Q: The target is a BolA family transcriptional regulator from Alphaproteobacteria.

Target sequence: MLKAQRIEEALKKVFQESSIDIVNDSEAHRGHAGYTDGETHFKVSIKSSKFSGMSRLQKHRCVHEALGPKLLSEIHALELQLTED

Starting minibinder: QDVSFAFREGGRLIPIEEVVERASRRQRRRLRRRLRRAARRLPRRPRRAFLRVLRREERGGEELGRFIFRELPYEEARRLARVFREMYDELQR

Co-folded model of the target and the binder:
Amino acid sequence: MLKAQRIEEALKKVFQESSIDIVNDSEAHRGHAGYTDGETHFKVSIKSSKFSGMSRLQKHRCVHEALGPKLLSEIHALELQLTED
Amino acid sequence: QDVSFAFREGGRLIPIEEVVERASRRQRRRLRRRLRRAARRLPRRPRRAFLRVLRREERGGEELGRFIFRELPYEEARRLARVFREMYDELQR
């Protein structure tokens, strides 16, 4: 299963009825010899009412907790774009 | 819209913006000094670009995170992320 799919599945469990968009951004960061893993950089956008009342840090932590330690250990870089509503 | 960047370093995913937001004014000055020192190991072109971003960055760390995420190869990004990890560890005590 692609890592993007695993990310989406994990987020859907927590962000029900939310807009979730996941981009494997690894290719944009690859142009140098020696790196062959194309599943290391992800951009995750979530629009959700669940973020209501949360600070910026609380939103980030909420997403990290939803991904869980296993999946987080497999990501090298993560960009989050989090929007209330 | 809240935008943030995190990078793996030392077995953990280090949250760039959290480090900057939690750091005191003195700690941010120290962080910036350490980042300049680490940047000396970058190739000339990305080093100049990063230092330009660092000079402009006043709050939040978003531009720093964005540059590291989008403009640097993984190993170079890790080198800069180590500076953030060290500060993050100082903040956790």

A: All structures and binding effects here are computed estimates, untested by experiment.

Q: Does swapping the binder's Ser4 to Ile and Val20 to Asp compromise binding?

A: Yes, predicted binding weakens, so the start remains the baseline. Ile4 keeps its strand paired with target Leu80 and adds packing, but lacks serine's hydrogen bond to target His60. Position 20 makes no lasting target contact either way, though it may share the blame.

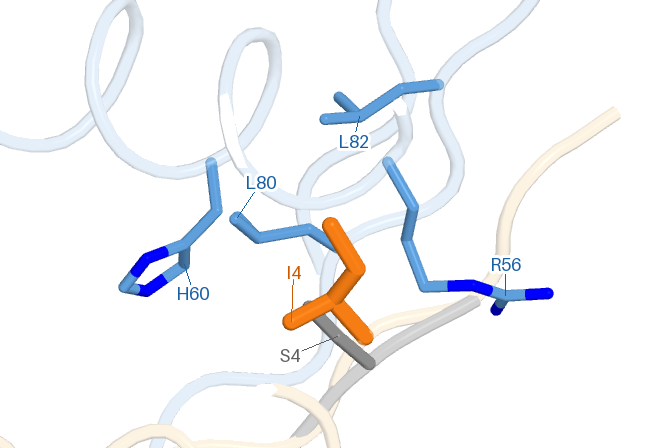
Ser4 (gray) to Ile (orange), with target Arg56, His60 and Leu80 in blue. Dashes in these pictures mark polar contacts in a single prediction; only those that persist from model to model count as bonds in the text.

Q: Could Phe69 to Tyr cost the binder some grip?

A: No, the modeled grip tightens, making this the baseline. The ring, in helix 4, still lies against target Asp25 and Ala77 through Glu79, and trades packing on His29 for His41. Its added hydroxyl probably helps through a new hydrogen bond to Asp25.

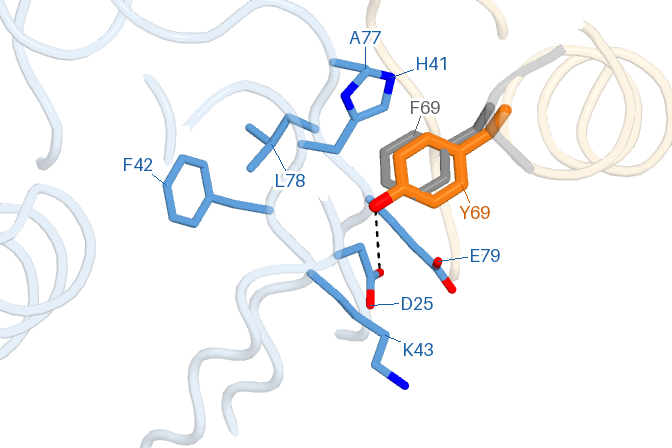
Phe69 to Tyr, with target Asp25, His41 and Glu79.

Q: Gain, loss or no change from Gln1 to Met, Arg22 to Ser and Tyr69 to Phe?

A: A large predicted loss. Met1 still meets target Gln81, and Ser22 removes a positive charge near target Arg61, but Phe69 loses target Asp25. That reversal probably contributes.

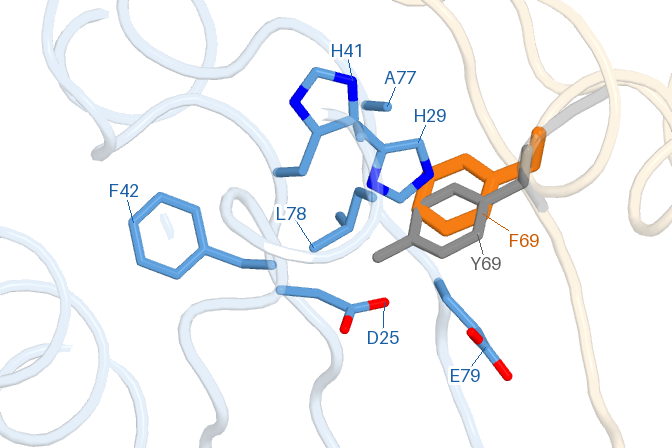
Tyr69 to Phe, with target Asp25, His29 and His41.

Q: Do Glu17 to Lys and Tyr69 to His compromise binding?

A: Yes, severely, by prediction. Glu17 rested against target Arg56, and Tyr69 bonded to target Asp25. The variant cannot be placed reliably, so repulsion between lysine and Arg56 is only a guess.

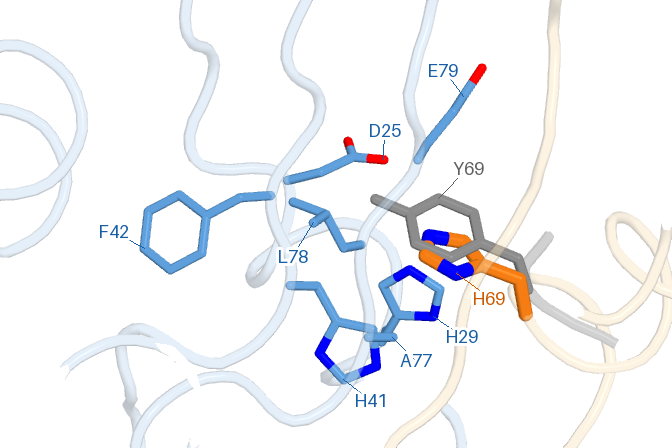
Tyr69 to His, with target Asp25 and His41.

Q: Could Phe7 to Arg loosen the grip?

A: Yes, the predicted grip loosens sharply. This strand position keeps touching target Ala77 and gains a hydrogen bond to target His41, but binder Tyr69 stops packing against target Asp25. A charge here may disturb that neighboring fit.

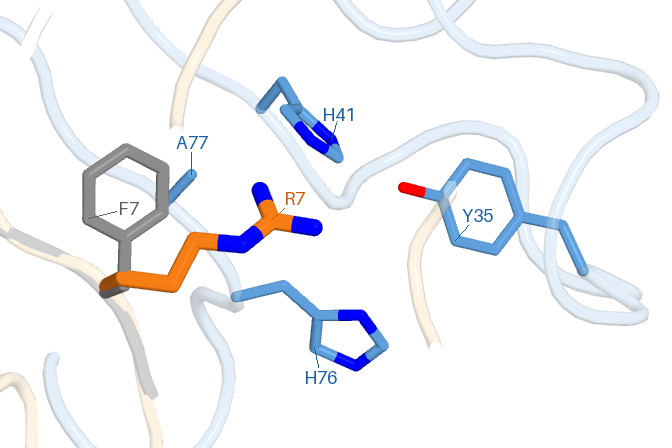
Phe7 to Arg, with target His41 and Ala77.

Q: Gain, loss or no change from Asp2 to Thr, Ala6 to Leu and Leu13 to Ile?

A: A large computed loss. Thr2 reduces a salt bridge with target Lys59 to a hydrogen bond. Leu6 adds packing against target Leu78 and Leu80, while position 13 shifts from target Ile75 and Leu78 to Leu72. No swap can be singled out.

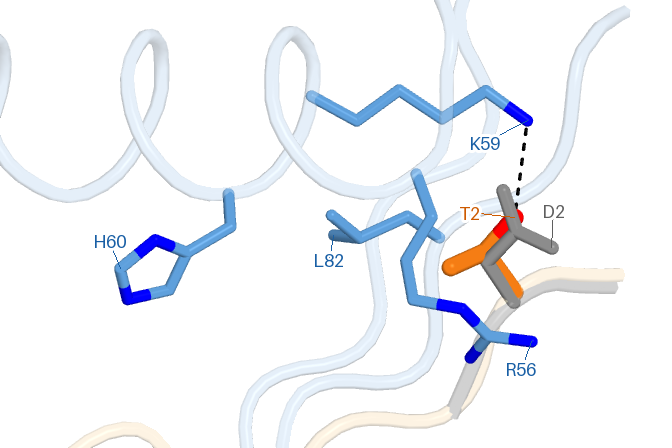
Asp2 to Thr, with target Arg56 and Lys59.

Q: Does Ala6 to Met alone compromise binding?

A: Yes, predicted binding falls steeply. Met6 keeps the backbone bond to target Leu78 and reaches His60 and Leu80, but binder Glu18 loses its salt bridge to target Arg61. Extra bulk on this strand may shift how the binder sits.

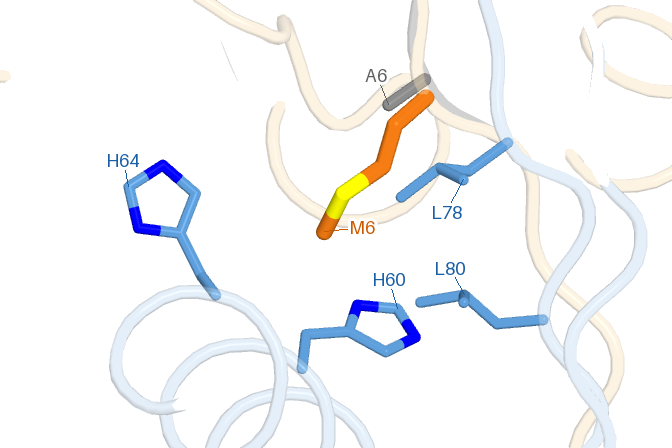
Ala6 to Met, with target His60, Leu78 and Leu80.

Q: Could Phe7 to Trp cost some grip?

A: Yes, the modeled grip loosens. The larger ring touches target His41 as well as Ala77, but packing disappears between binder Tyr69 and target Asp25, and between binder Pro73 and target His32. Like arginine, it may crowd its neighbors.

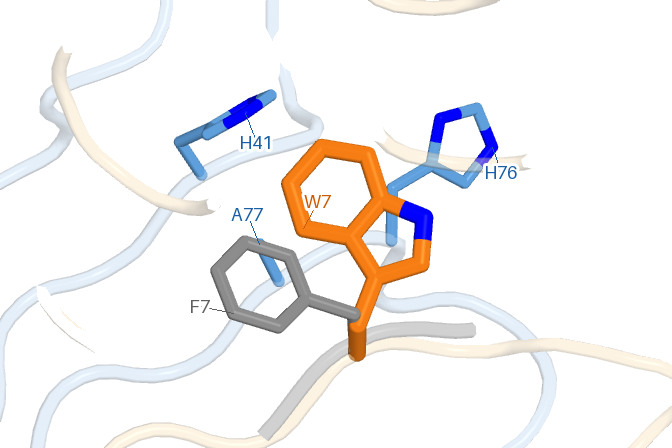
Phe7 to Trp, with target His41, His76 and Ala77.

Q: Gain, loss or no change from Tyr69 to Glu?

A: A large predicted loss, with no dependable binding arrangement. Glutamate removes the ring and would put negative charge near target Asp25 and Glu79, which plausibly repel it.

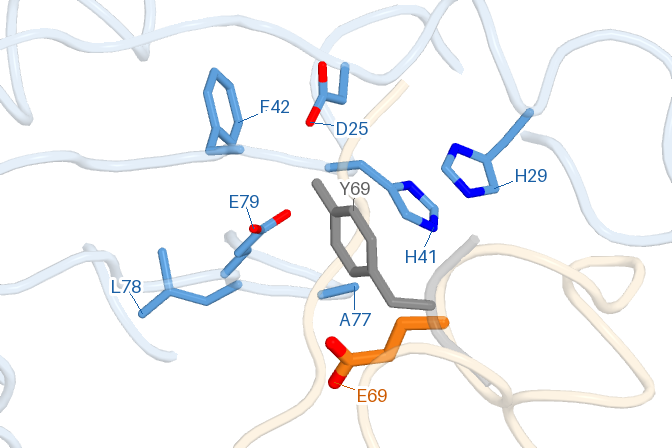
Tyr69 to Glu, overlaid on the earlier pose, with target Asp25 and Glu79.

Q: Do Leu13 to Met and Glu17 to Leu compromise binding?

A: No, they are a predicted improvement, and both join the baseline. Met13, in strand 2, keeps target Ile75 and exchanges Leu78 for Leu72. In helix 1, Glu17 met only target Arg56, whereas Leu17 also covers Leu57 and His60. That patch may suit a nonpolar side chain, though either swap could be responsible.

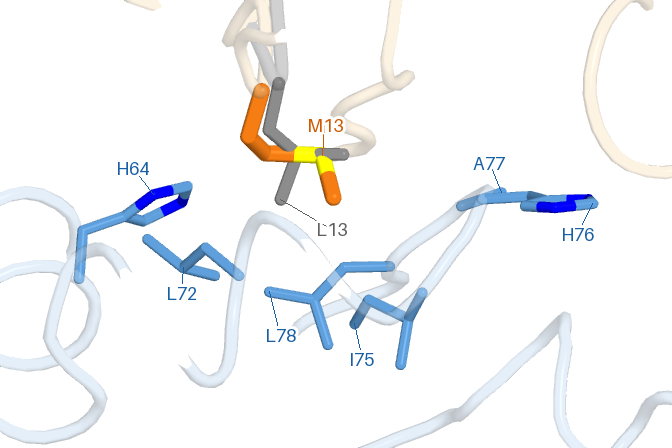
Leu13 to Met, with target Leu72, Ile75 and Leu78.

Q: Could Val53 to Ala, Tyr74 to Leu and Ala77 to Ile weaken the binder's hold?

A: No, the computed hold tightens, and all three carry forward. In helix 5, Leu74 keeps target His76 and adds Ala33, while Ile77 newly grazes target His41. Position 53 still lacks steady contact. Binder Tyr69 also gains target Phe42, and binder Arg70 a backbone hydrogen bond with target His29, suggesting a snugger local fit.

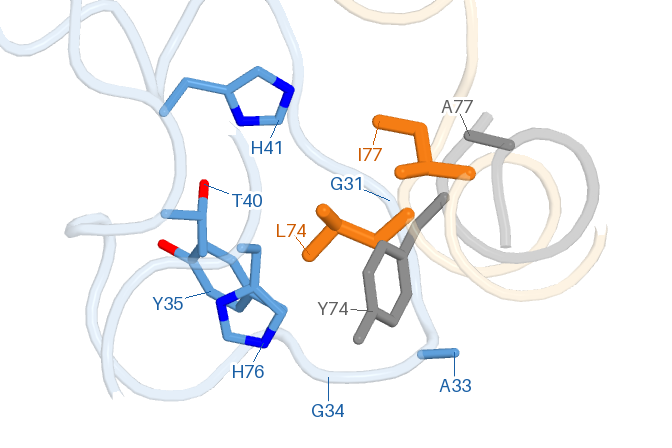
Tyr74 to Leu and Ala77 to Ile, with target Ala33, His41 and His76.

Q: Gain, loss or no change from Ser4 to Tyr, Ala6 to Phe and Arg8 to Tyr?

A: A large modeled loss. The rings at 4 and 6 add packing, but the strand's side-chain hydrogen bonds to target His60, Ser73 and His76 vanish, and binder Leu17 loses its patch. The bulk may push helix 1 aside.

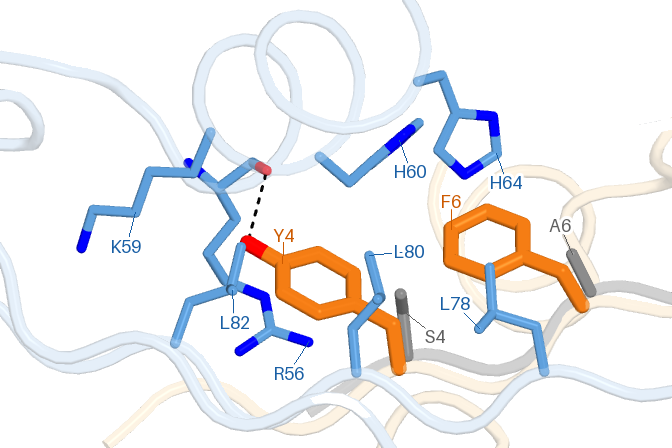
Ser4 to Tyr and Ala6 to Phe, with target His60, His64 and Leu80.

Q: Do Gln1 to His, Met13 to Tyr and Pro15 to Tyr compromise binding?

A: Yes, predicted binding is far weaker. Tyr13 hydrogen-bonds to target Ile75's backbone, and Tyr15 to target His64, which proline only brushed. However, His1 nearly loses target Gln81, and binder Asp2 unpairs from target Leu82, perhaps fraying the strand's end.

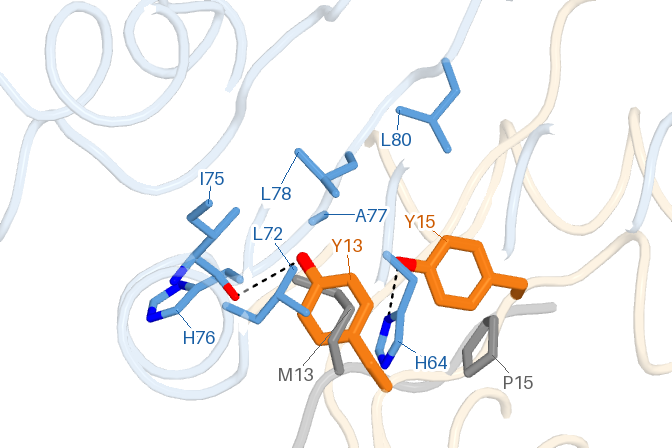
Met13 to Tyr and Pro15 to Tyr, with target His64, Leu72 and Ile75.

Q: Could Tyr69 to Phe alone cost this baseline some grip?

A: Yes, the predicted grip loosens. The ring still lies along target Ala77 through Glu79 but loses Asp25 and Phe42, again pointing to the hydroxyl's value.

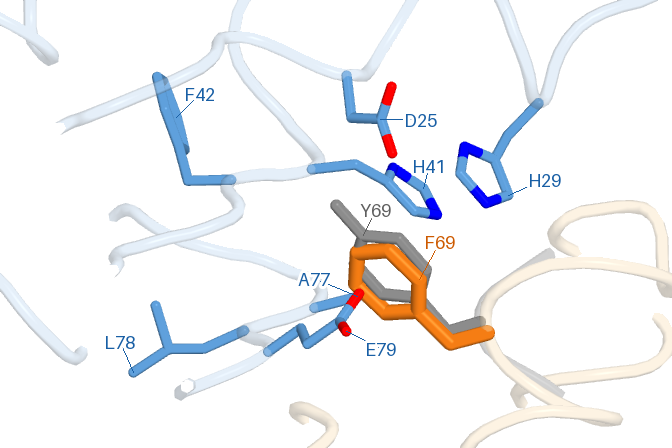
Tyr69 to Phe, with target Asp25, Phe42 and Glu79.

Q: Gain, loss or no change from Met13 to Tyr and Tyr69 to Lys?

A: A computed loss. Tyr13 trades target Ile75 for His64. Lys69 forms salt bridges with target Asp25 and Glu79 but gives up His41 and Phe42. Matching charge may not replace the ring, though the swaps' effects are entangled.

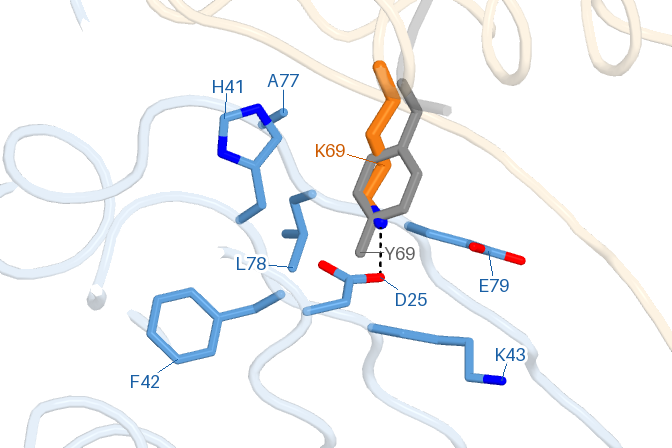
Tyr69 to Lys, with target Asp25, His41 and Glu79.

Q: Does Ile77 to Ser compromise binding?

A: No, it roughly matches the baseline in prediction, and Ile77 stays. Serine replaces a faint touch on target His41 with a hydrogen bond to target His76, while binder Arg8 loses one there. These may offset each other.

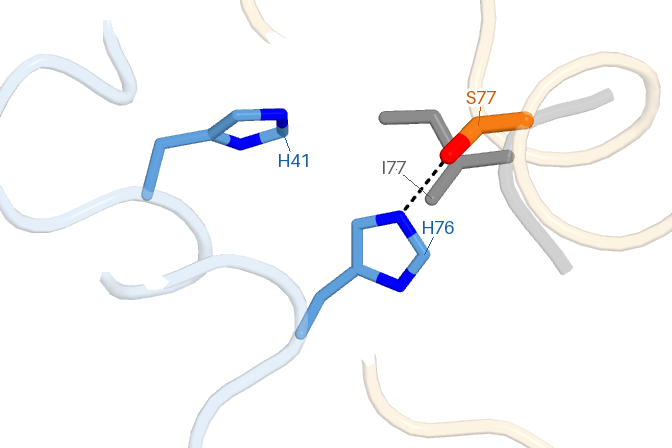
Ile77 to Ser, with target His41 and His76.

Q: Could Glu21 to Gln loosen the grip?

A: No, the modeled grip stays about the same, and Glu21 is kept. Both side chains merely skim target Arg56, with glutamine also brushing Leu57, so this charge seems dispensable.

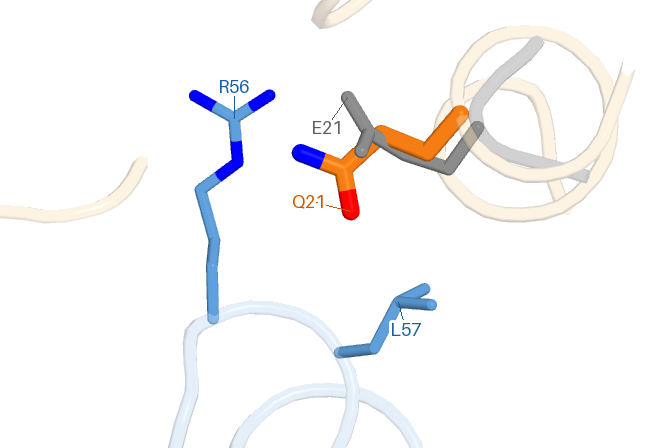
Glu21 to Gln, with target Arg56 and Leu57.

Q: Gain, loss or no change from Met13 to Val, Glu18 to Tyr and Glu21 to Asp?

A: A predicted loss. The shorter Val13 misses target Ile75, Tyr18 forfeits the salt bridge to target Arg61, and Asp21 remains peripheral. Either missing contact could matter.

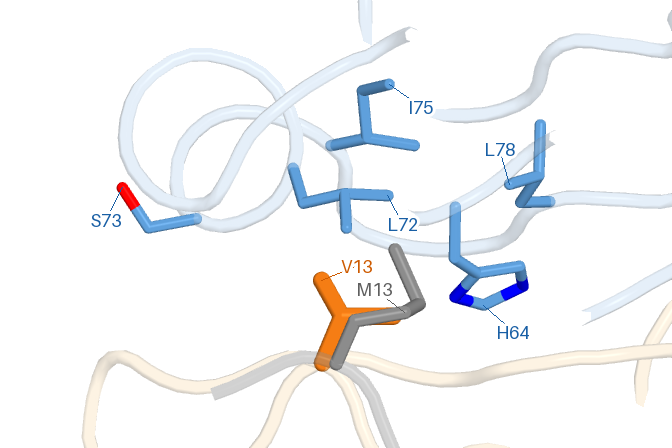
Met13 to Val, with target Leu72 and Ile75.

Q: Do Asp2 to Leu, Phe7 to Arg and Glu18 to Val compromise binding?

A: Yes, expected binding drops sharply, and no trustworthy pose emerges. The swaps remove the acidic partners of target Lys59 and Arg61, and Arg7 was already harmful alone, so several causes are plausible.

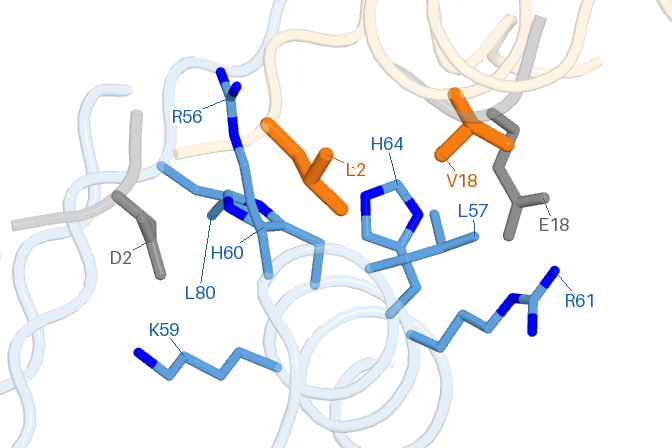
Asp2 to Leu and Glu18 to Val, overlaid on the earlier pose, with target Lys59 and Arg61.

Q: Which design comes out best?

A: The one combining Leu13 to Met, Glu17 to Leu, Val53 to Ala, Phe69 to Tyr, Tyr74 to Leu and Ala77 to Ile. It is predicted to bind far better than the start, with a confidently modeled interface.

Final sequence: QDVSFAFREGGRMIPILEVVERASRRQRRRLRRRLRRAARRLPRRPRRAFLRALRREERGGEELGRFIYRELPLEEIRRLARVFREMYDELQR

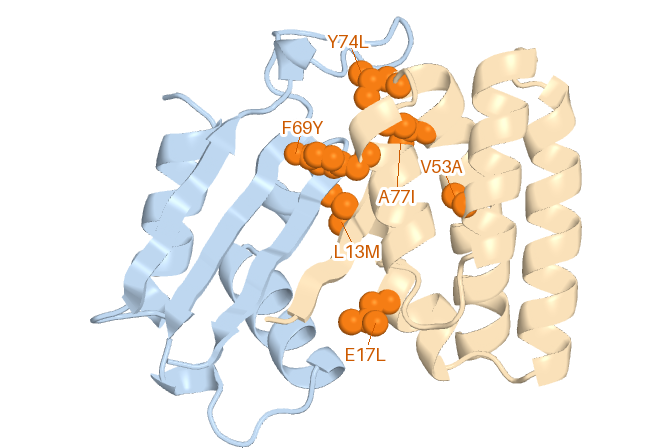
The final complex, with the target pale blue, the binder pale orange and changed side chains as orange spheres.

Q: What does this target want from a binder?

A: The predictions favor a binder strand, residues 2 to 8, paired backbone to backbone with target His76 through Leu82. It carries small Ser4 and Ala6, Phe7 against target Ala77, and Arg8 bonding to target Ser73 and His76. The clearest preference is Tyr69, combining ring packing with a hydrogen bond to target Asp25.

Grouped swaps suggest acidic Asp2 and Glu18 opposite target Lys59 and Arg61, and nonpolar Met13, Leu17 and Leu74. Binder positions 21 and 77 seem more tolerant. The models disfavor bulk at 6 and probably 4, arginine or tryptophan at 7, and replacing Tyr69, especially with an acid. Added contacts often fail to pay when existing ones are lost.